User: The target is a type II toxin-antitoxin system HigB family toxin from the FCB group.

Target sequence: MRVISRKPLNEFARLYPDSQPGLSAWWKIMKAKSYERPSALKRDFPSASFIGGETTVFNIGGNKYRLVANIVYTMRTVFVEGVYTHIEYDRLTRAGLLGS

Starting nanobody, numbered sequentially: QVQLVESGGGLVQAGGSLRLSCAASGRSSIFLTNGWFRQAPGKEREFVAAINVLDGSTYYADSVKGRFTISRDNAKNTVYLQMNSLKPEDTAVYYCAAARVTILSVSGPNEYSYWGQGTQVTVSS

Computed backbone of the complex, before any changes:
């Protein structure tokens, strides 16, 4: 997949250094693979959640972190919205700020 | 790519008001920390104001407290700086800044990864 961009991952890892191994692993898989549809992605990321529109949520570092991305399968492109702690993700969800 | 675009700058008389806007162009993005900085000719870039999206906390430089208000419109994904009681000393290029994370040291320009091109504010006496 074409991934845009690594900047949100680096920004988050600066504040939460223990996220770096999981974020690097996610990055490597996304850069190496070309997913045609959500079901193909789900095979490599069984815990991924599809929360509406183009938005997909990945678990990073077990339950500690969430990576939120918009995935346009027709373009083979992943747009990274951000990486959040579990608490930050829950607050964003309650505020209606995630997705679409 | 995400680009930040400032608007609302201009010339105003001392004691006047302006409202600056900062909008993200391109795909929607959530910035958890939003800030305003300014730079006068021959001076270093200085912190003006910041807002934390998650708890709504606001922060101001002492030189602008009580005169400037930072706010955010979630529906428009736009950050505002309301500038009241403007002084000639407020004359500068104003920069919008953002981060996708919550910044602890909001006055540090190196903490922000996204920047606008700047908008000129000129306050005449």
């Amino acid at each position: 997949m074409r991934v845009i961009s690594r900047k949100p991952l680096n920004e988050f890892a600066r504040l939460y250094p223990d996220s770096q191994p999981g974020l690097s692993a996610w990055w490597k898989i996304m850069k190496a693979k070309s997913y045609e549809r959500p079901s193909a992605l789900k095979r490599d990321f069984p815990s991924a959640s599809f929360i509406g529109g183009e938005t997909t949520v990945f678990n990073i570092g077990g339950n500690k972190y969430r990576l939120v991305a918009n995935i346009v399968y027709t373009m083979r492109t992943v747009f990274v919205e951000g990486v959040y702690t579990h608490i930050e993700y829950d607050r964003l969800t309650r505020a209606g700020l995630l997705g679409s | 790519q995400v680009q930040l675009v400032e608007s609302g700058g201009g010339l105003v008389q001392a004691g006047g008001s302006l409202r600056l806007s900062c909008a993200a162009s391109g795909r929607s993005s959530i910035f958890l920390t939003n800030g305003w900085f300014r730079q006068a000719p021959g001076k270093e870039r200085e912190f003006v104001a910041a807002i934390n999206v998650l708890d709504g906390s606001t922060y101001y430089a002492d030189s602008v407290k009580g005169r400037f208000t930072i706010s955010r419109d979630n529906a428009k994904n736009t950050v505002y700086l309301q500038m009241n009681s403007l002084k000639p000393e407020d004359t500068a290029v104003y920069y919008c800044a953002a981060a996708r994370v919550t910044i602890l040291s909001v006055s540090g320009p190196n903490e922000y990864s996204y920047w606008g091109q700047g908008t000129q504010v000129t306050v005449s006496s």

All structures and effects discussed here are a model's predictions, and real binding may differ.

The first step makes R27->W and T102->F in the nanobody. R27 forms a salt bridge with target E54 and rests against F79, while T102 grazes target L15 and E88. What happens?

Expert: The pair is predicted to be very harmful, leaving no reliable binding pose. Tryptophan cannot keep the salt bridge, which may matter, though the bulk added at 102 could also be responsible. The starting nanobody remains the parent sequence.

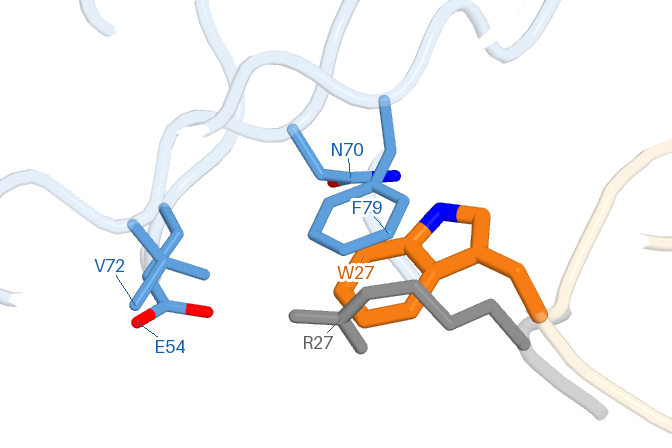
R27->W beside target E54 and F79, with the old side chain gray, the new one orange and target residues blue. The close-ups each come from a single predicted structure, whose polar contacts are dashed; a bond that most other predictions lack is treated as absent in the text.

User: What about S28->N, L54->F and Y114->F? S28 brushes target E81, L54 lies against target E88, R91 and L92, and Y114 leans on target K7.

Expert: Together they are predicted to be strongly harmful and are discarded. The nanobody cannot be placed with confidence. A rigid ring may fit poorly where leucine meets the target helix, but any of the three could contribute.

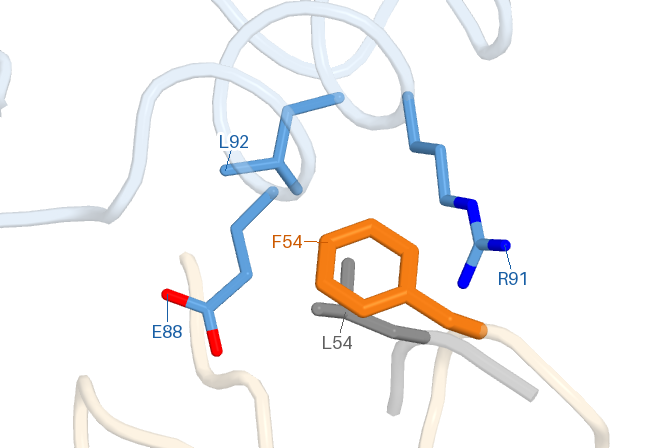
L54->F beside target E88, R91 and L92.

User: Next come I30->F, R100->L and V101->P. I30 lightly touches the target around E81 and Y84. R100 contacts target P8 and hydrogen bonds to E11 and E81, and V101 sits against target E11, F12 and L15.

Expert: This step is predicted to be very harmful, so the parent sequence stays. No dependable pose emerges. Leucine lacks arginine's polar tip, and proline removes a backbone NH and restricts the loop, so CDR3 may lose its fit.

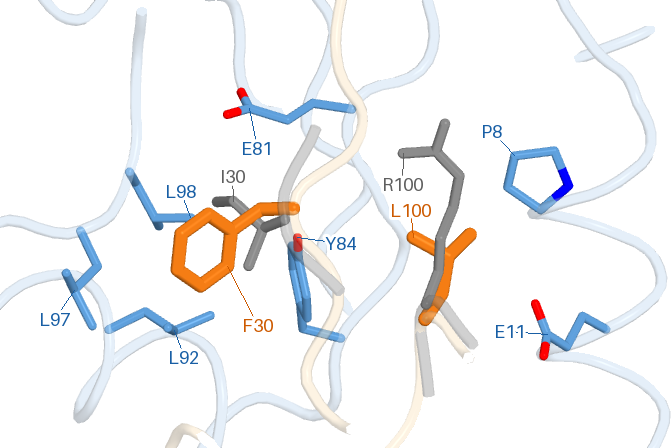
I30->F and R100->L among target P8, E11, E81 and Y84.

User: And A99->S with T102->N? A99 only grazes target E11, as T102 does target L15 and E88.

Expert: These are predicted to be helpful, and both enter the parent sequence. S99 has no consistent target contact, and N102 remains peripheral. The gains appear in CDR1: S28 hydrogen bonds to the backbone of target V80 and touches E81, while the S29 backbone bonds to target E81. The mutated residues' own contacts don't explain this, so the effect may be indirect.

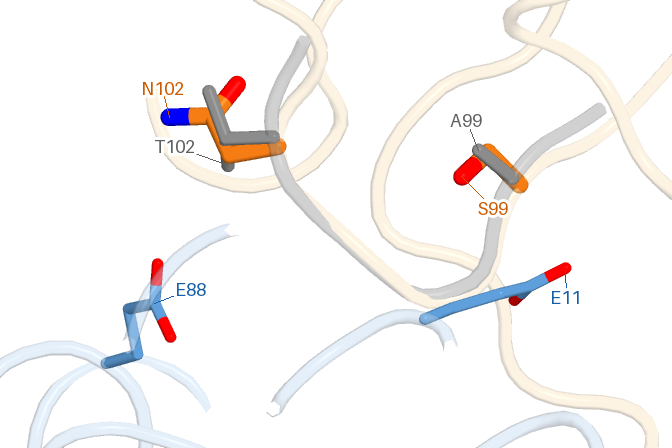
T102->N and A99->S near target E11 and E88.

User: How do S28->G and L32->V fare? S28 has those contacts with target V80 and E81, and L32 rests on target Y84 and L92.

Expert: They are predicted to be severely harmful and are dropped. G28 makes a backbone hydrogen bond to target E81, but the shorter V32 reaches only target Y84. CDR3 also loses R100's salt bridge to target E81, along with contacts from S113 and Y114 to target K7. A looser CDR1 with less hydrophobic contact may unsettle the whole interface.

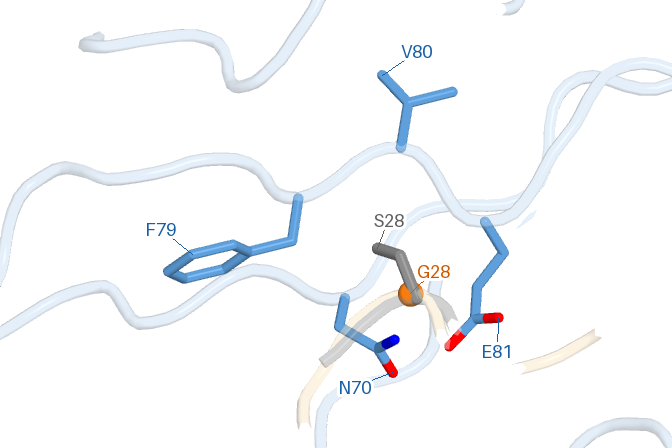
S28->G beside target V80 and E81.

User: Consider S29->T, V53->P and S113->T. The S29 backbone bonds to target E81, V53 skims target L97, and S113 hydrogen bonds to target K7 and E11.

Expert: The combination is predicted to be very harmful and is not kept. With the pose uncertain, the cause is too: an extra methyl might crowd position 113, or proline might distort CDR2.

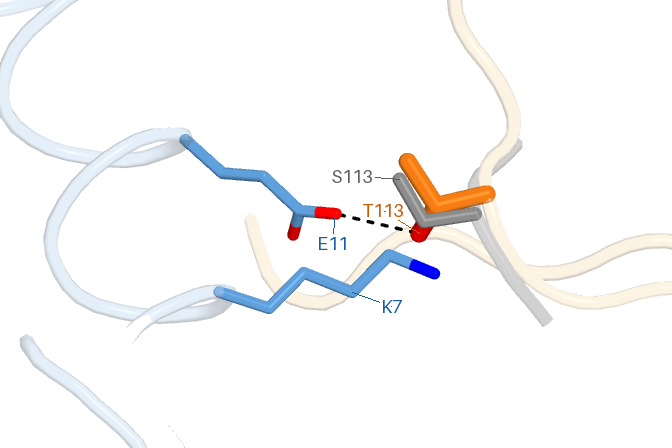
S113->T beside target K7 and E11.

User: What of S28->K with L54->Y? S28 meets target V80 and E81, and L54 covers target E88, R91 and L92.

Expert: The parent sequence stands, as this pair is predicted to be strongly harmful and yields no trustworthy pose. Both aromatic replacements at 54 fare badly, suggesting limited room, but each comes with a mutation at 28 that could equally be responsible.

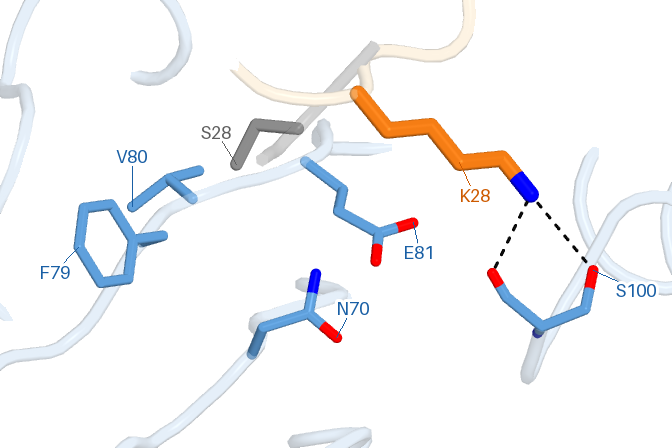
S28->K near target N70, V80 and E81.

User: Now take S28->R, I30->R and R100->D. All three original residues contact target E81, with R100 forming a salt bridge to it and also touching target P8.

Expert: This set is predicted to be very harmful and is left behind. R28 lies against target N70, and R30 gains a salt bridge to target E81 and a bond to the L97 backbone. D100 still touches target P8 but puts a negative charge near E11. S29 loses its bond to target E81, and V101 its contact with target F12. Repulsion plausibly outweighs the gains.

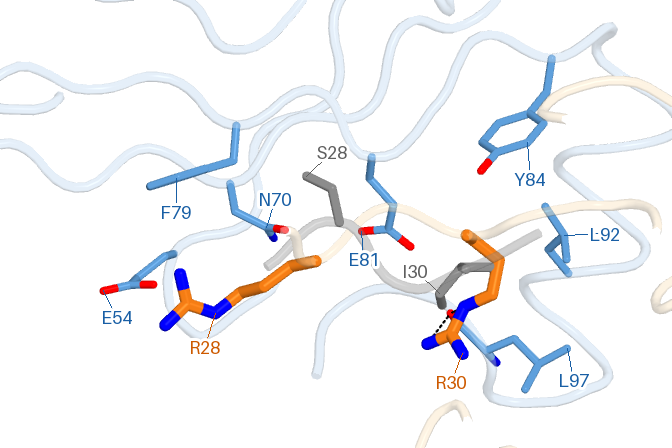
I30->R and S28->R near target N70, E81 and L97.

User: What happens with S29->V, I30->N and R100->T? S29 and I30 bond to target E81 through their backbones, and R100 contacts target P8 and E81.

Expert: The three are predicted to be helpful and join the parent sequence. V29 makes only glancing contact. N30 pairs backbone to backbone with target E81 and hydrogen bonds to target Y84 and the L97 backbone. T100 stays against target P8 and bonds to E11 through both backbone and side chain. S99 and S113 also gain bonds to target E11, although S28 loses its hold on target V80 and E81. Small, neutral polar groups seem to suit both sites, though no single mutation can take the credit.

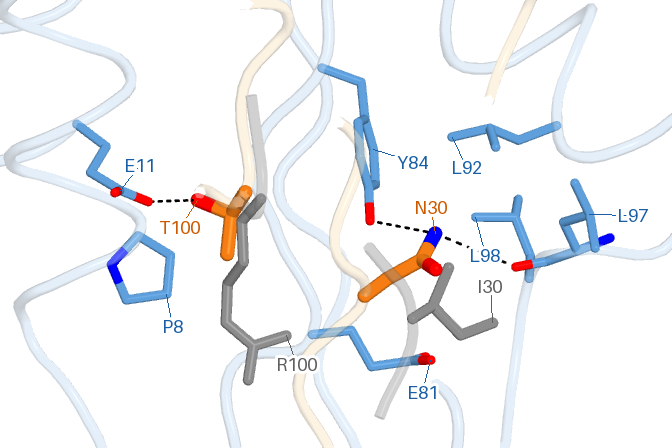
R100->T and I30->N among target P8, E11, E81, Y84 and L97.

User: And D55->Q, Y112->G and Y114->V? D55 brushes target R91, Y112 brushes target E11, and Y114 rests on target K7.

Expert: These mutations are predicted to be severely harmful and are rejected. No clear pose remains. Removing both tyrosines may deprive CDR3 of internal support as well as its contact with target K7.

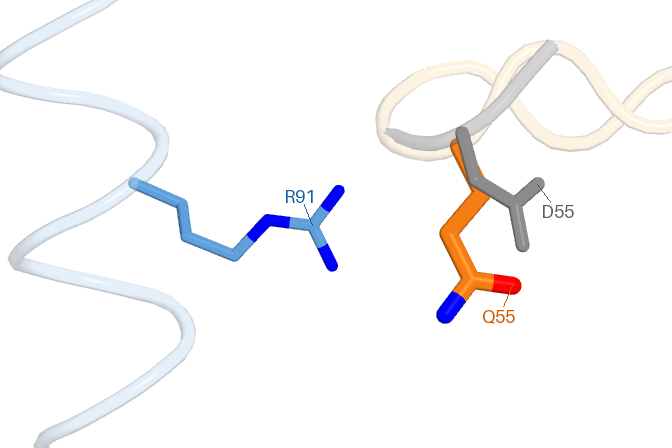
D55->Q near target R91, with the variant overlaid on the parent sequence's pose.

User: Next are I103->L and L104->R. I103 has no lasting target contact, while L104 lies against target L15.

Expert: This step is predicted to be helpful, giving a new parent sequence. L103 still makes no steady contact, and R104 just grazes target Y16. Arginine may suit an exposed edge better than leucine, but the contacts don't account for the gain.

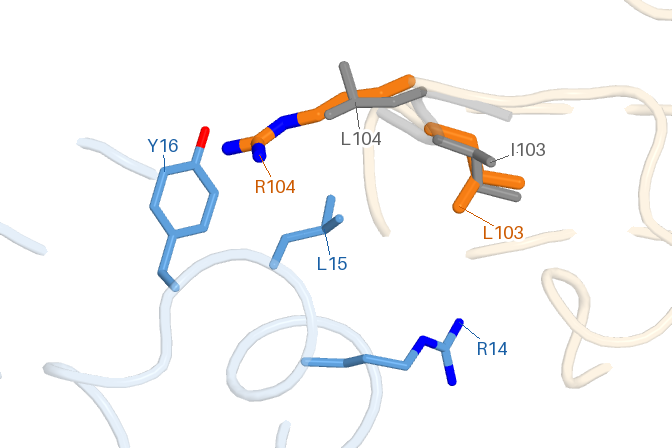
L104->R and I103->L near target R14, L15 and Y16.

User: How about S28->R with T100->D? S28 now only skims the target around V80 and E81, while T100 touches target P8 and bonds to E11.

Expert: The pair is predicted to be very harmful and is set aside. R28 forms a salt bridge with target E81 and bonds to the backbone of target G99. However, D100 keeps only target P8, S99 and S113 each lose a bond to target E11, and L54 loses its bond to target R91. Aspartate probably disrupts the network around the like-charged target E11.

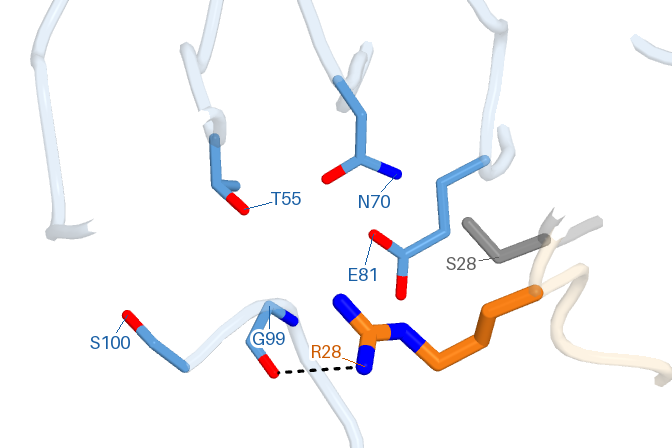
S28->R near target E81 and G99.

User: What follows from L54->E, S113->R and Y114->N? L54 sits on target E88, R91 and L92, S113 bonds to target K7 and E11, and Y114 touches target K7.

Expert: They are predicted to be strongly harmful, so nothing carries forward. The model finds no convincing pose. The new glutamate might be repelled by target E88, and arginine may be too long to replace serine's close hydrogen bonding.

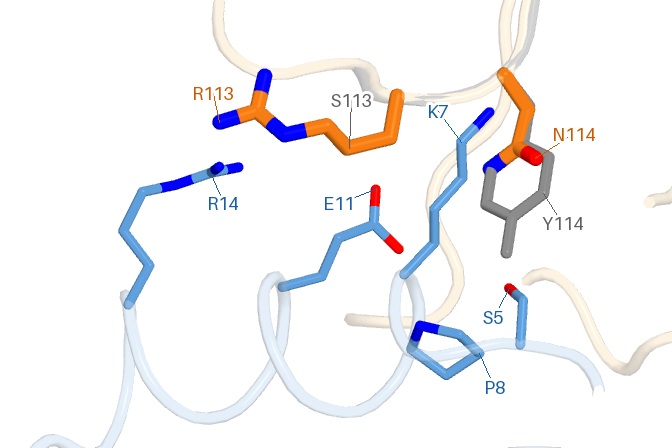
S113->R and Y114->N near target K7 and E11, superimposed on the parent sequence's pose.

User: Consider N30->D, V101->I and E111->G. N30 bonds to target E81, Y84 and L97, V101 contacts target E11, F12 and L15, and E111 grazes target E11 and R14.

Expert: This trio is predicted to be very harmful and is dropped. Its placement is unreliable. Aspartate lacks asparagine's side-chain hydrogen bond donor and brings negative charge toward target E81, a plausible cause, though crowding at 101 or flexibility at 111 could contribute.

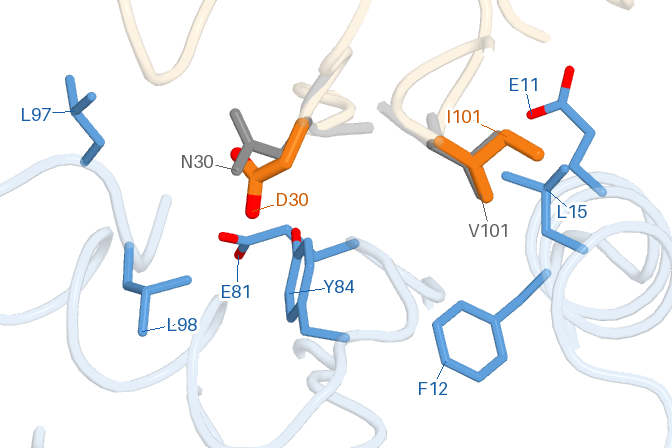
V101->I and N30->D near target F12, L15, E81 and Y84, laid onto the parent sequence's pose.

User: And T100->Y, V101->P and N110->L? T100 bonds to target E11, V101 nestles against target E11, F12 and L15, and N110 lightly touches target R14.

Expert: The parent sequence is retained, because these are predicted to be severely harmful, with no well-defined pose. A bulky ring followed by proline probably cannot preserve the loop's fit around target E11.

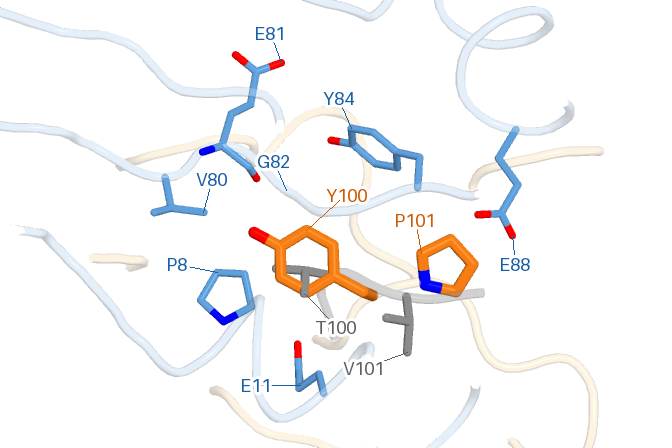
T100->Y and V101->P near target P8, E11 and E81, overlaid on the parent sequence's pose.

User: What about S99->R and Y114->Q? S99 hydrogen bonds to target E11, and Y114 lies along target K7.

Expert: Together they are predicted to be very harmful and are not adopted. The pose is uncertain. Arginine complements target E11 in charge but may not fit, while glutamine lacks tyrosine's broad face for contacting target K7.

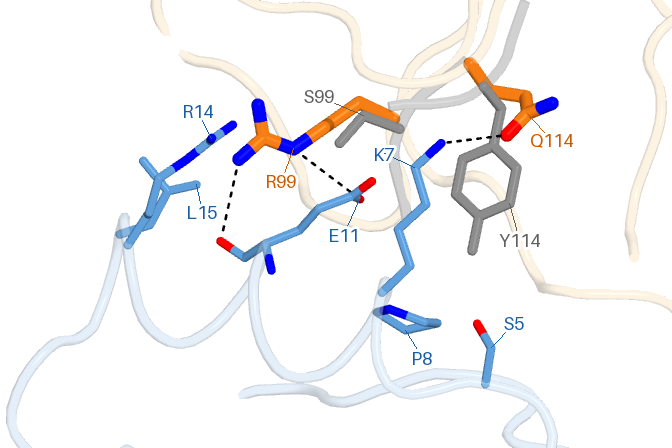
S99->R and Y114->Q near target K7, P8 and E11.

User: Which design comes out best, and what does this target want from a binder?

Expert: The best carries S29->V, I30->N, A99->S, R100->T, T102->N, I103->L and L104->R. It is predicted to be far better than the start, with a confidently modelled interface.

Its sequence is: QVQLVESGGGLVQAGGSLRLSCAASGRSVNFLTNGWFRQAPGKEREFVAAINVLDGSTYYADSVKGRFTISRDNAKNTVYLQMNSLKPEDTAVYYCAASTVNLRSVSGPNEYSYWGQGTQVTVSS

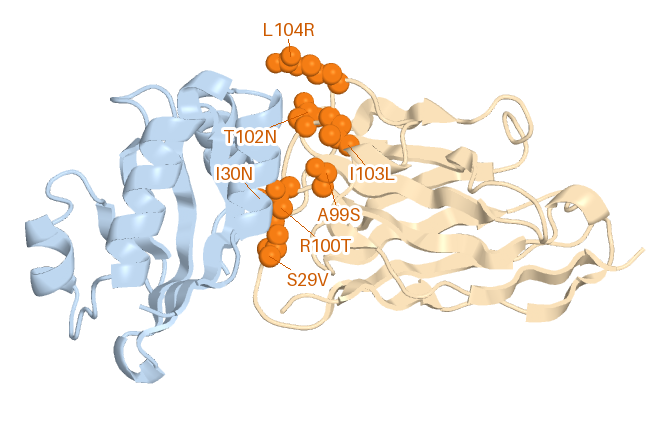
The final complex, with the target pale blue, the nanobody pale orange and side chains that differ from the start as orange spheres.

The predictions favor small, neutral hydrogen bonding residues at the target's acidic sites: S99, T100 and S113 around target E11, and N30 beside target E81, Y84 and L97. They retain aliphatic side chains nearby, with V101 on target F12 and L15, L32 on target Y84 and L92, and L54 on target E88, R91 and L92. Completing the interface, positively charged R27 pairs with target E54, aromatic Y114 meets target K7, and framework N74 touches target L97.

They disfavor aspartate at binder positions 30 and 100, proline at 101, aromatic or acidic residues at 54, arginine at 99 or 113, and replacing S28 or Y114. Each of these comes with other mutations, so the individual warnings are inferences. Overall, the predictions favor preserving the hydrogen bonds around target E11 over adding salt bridges to target E81.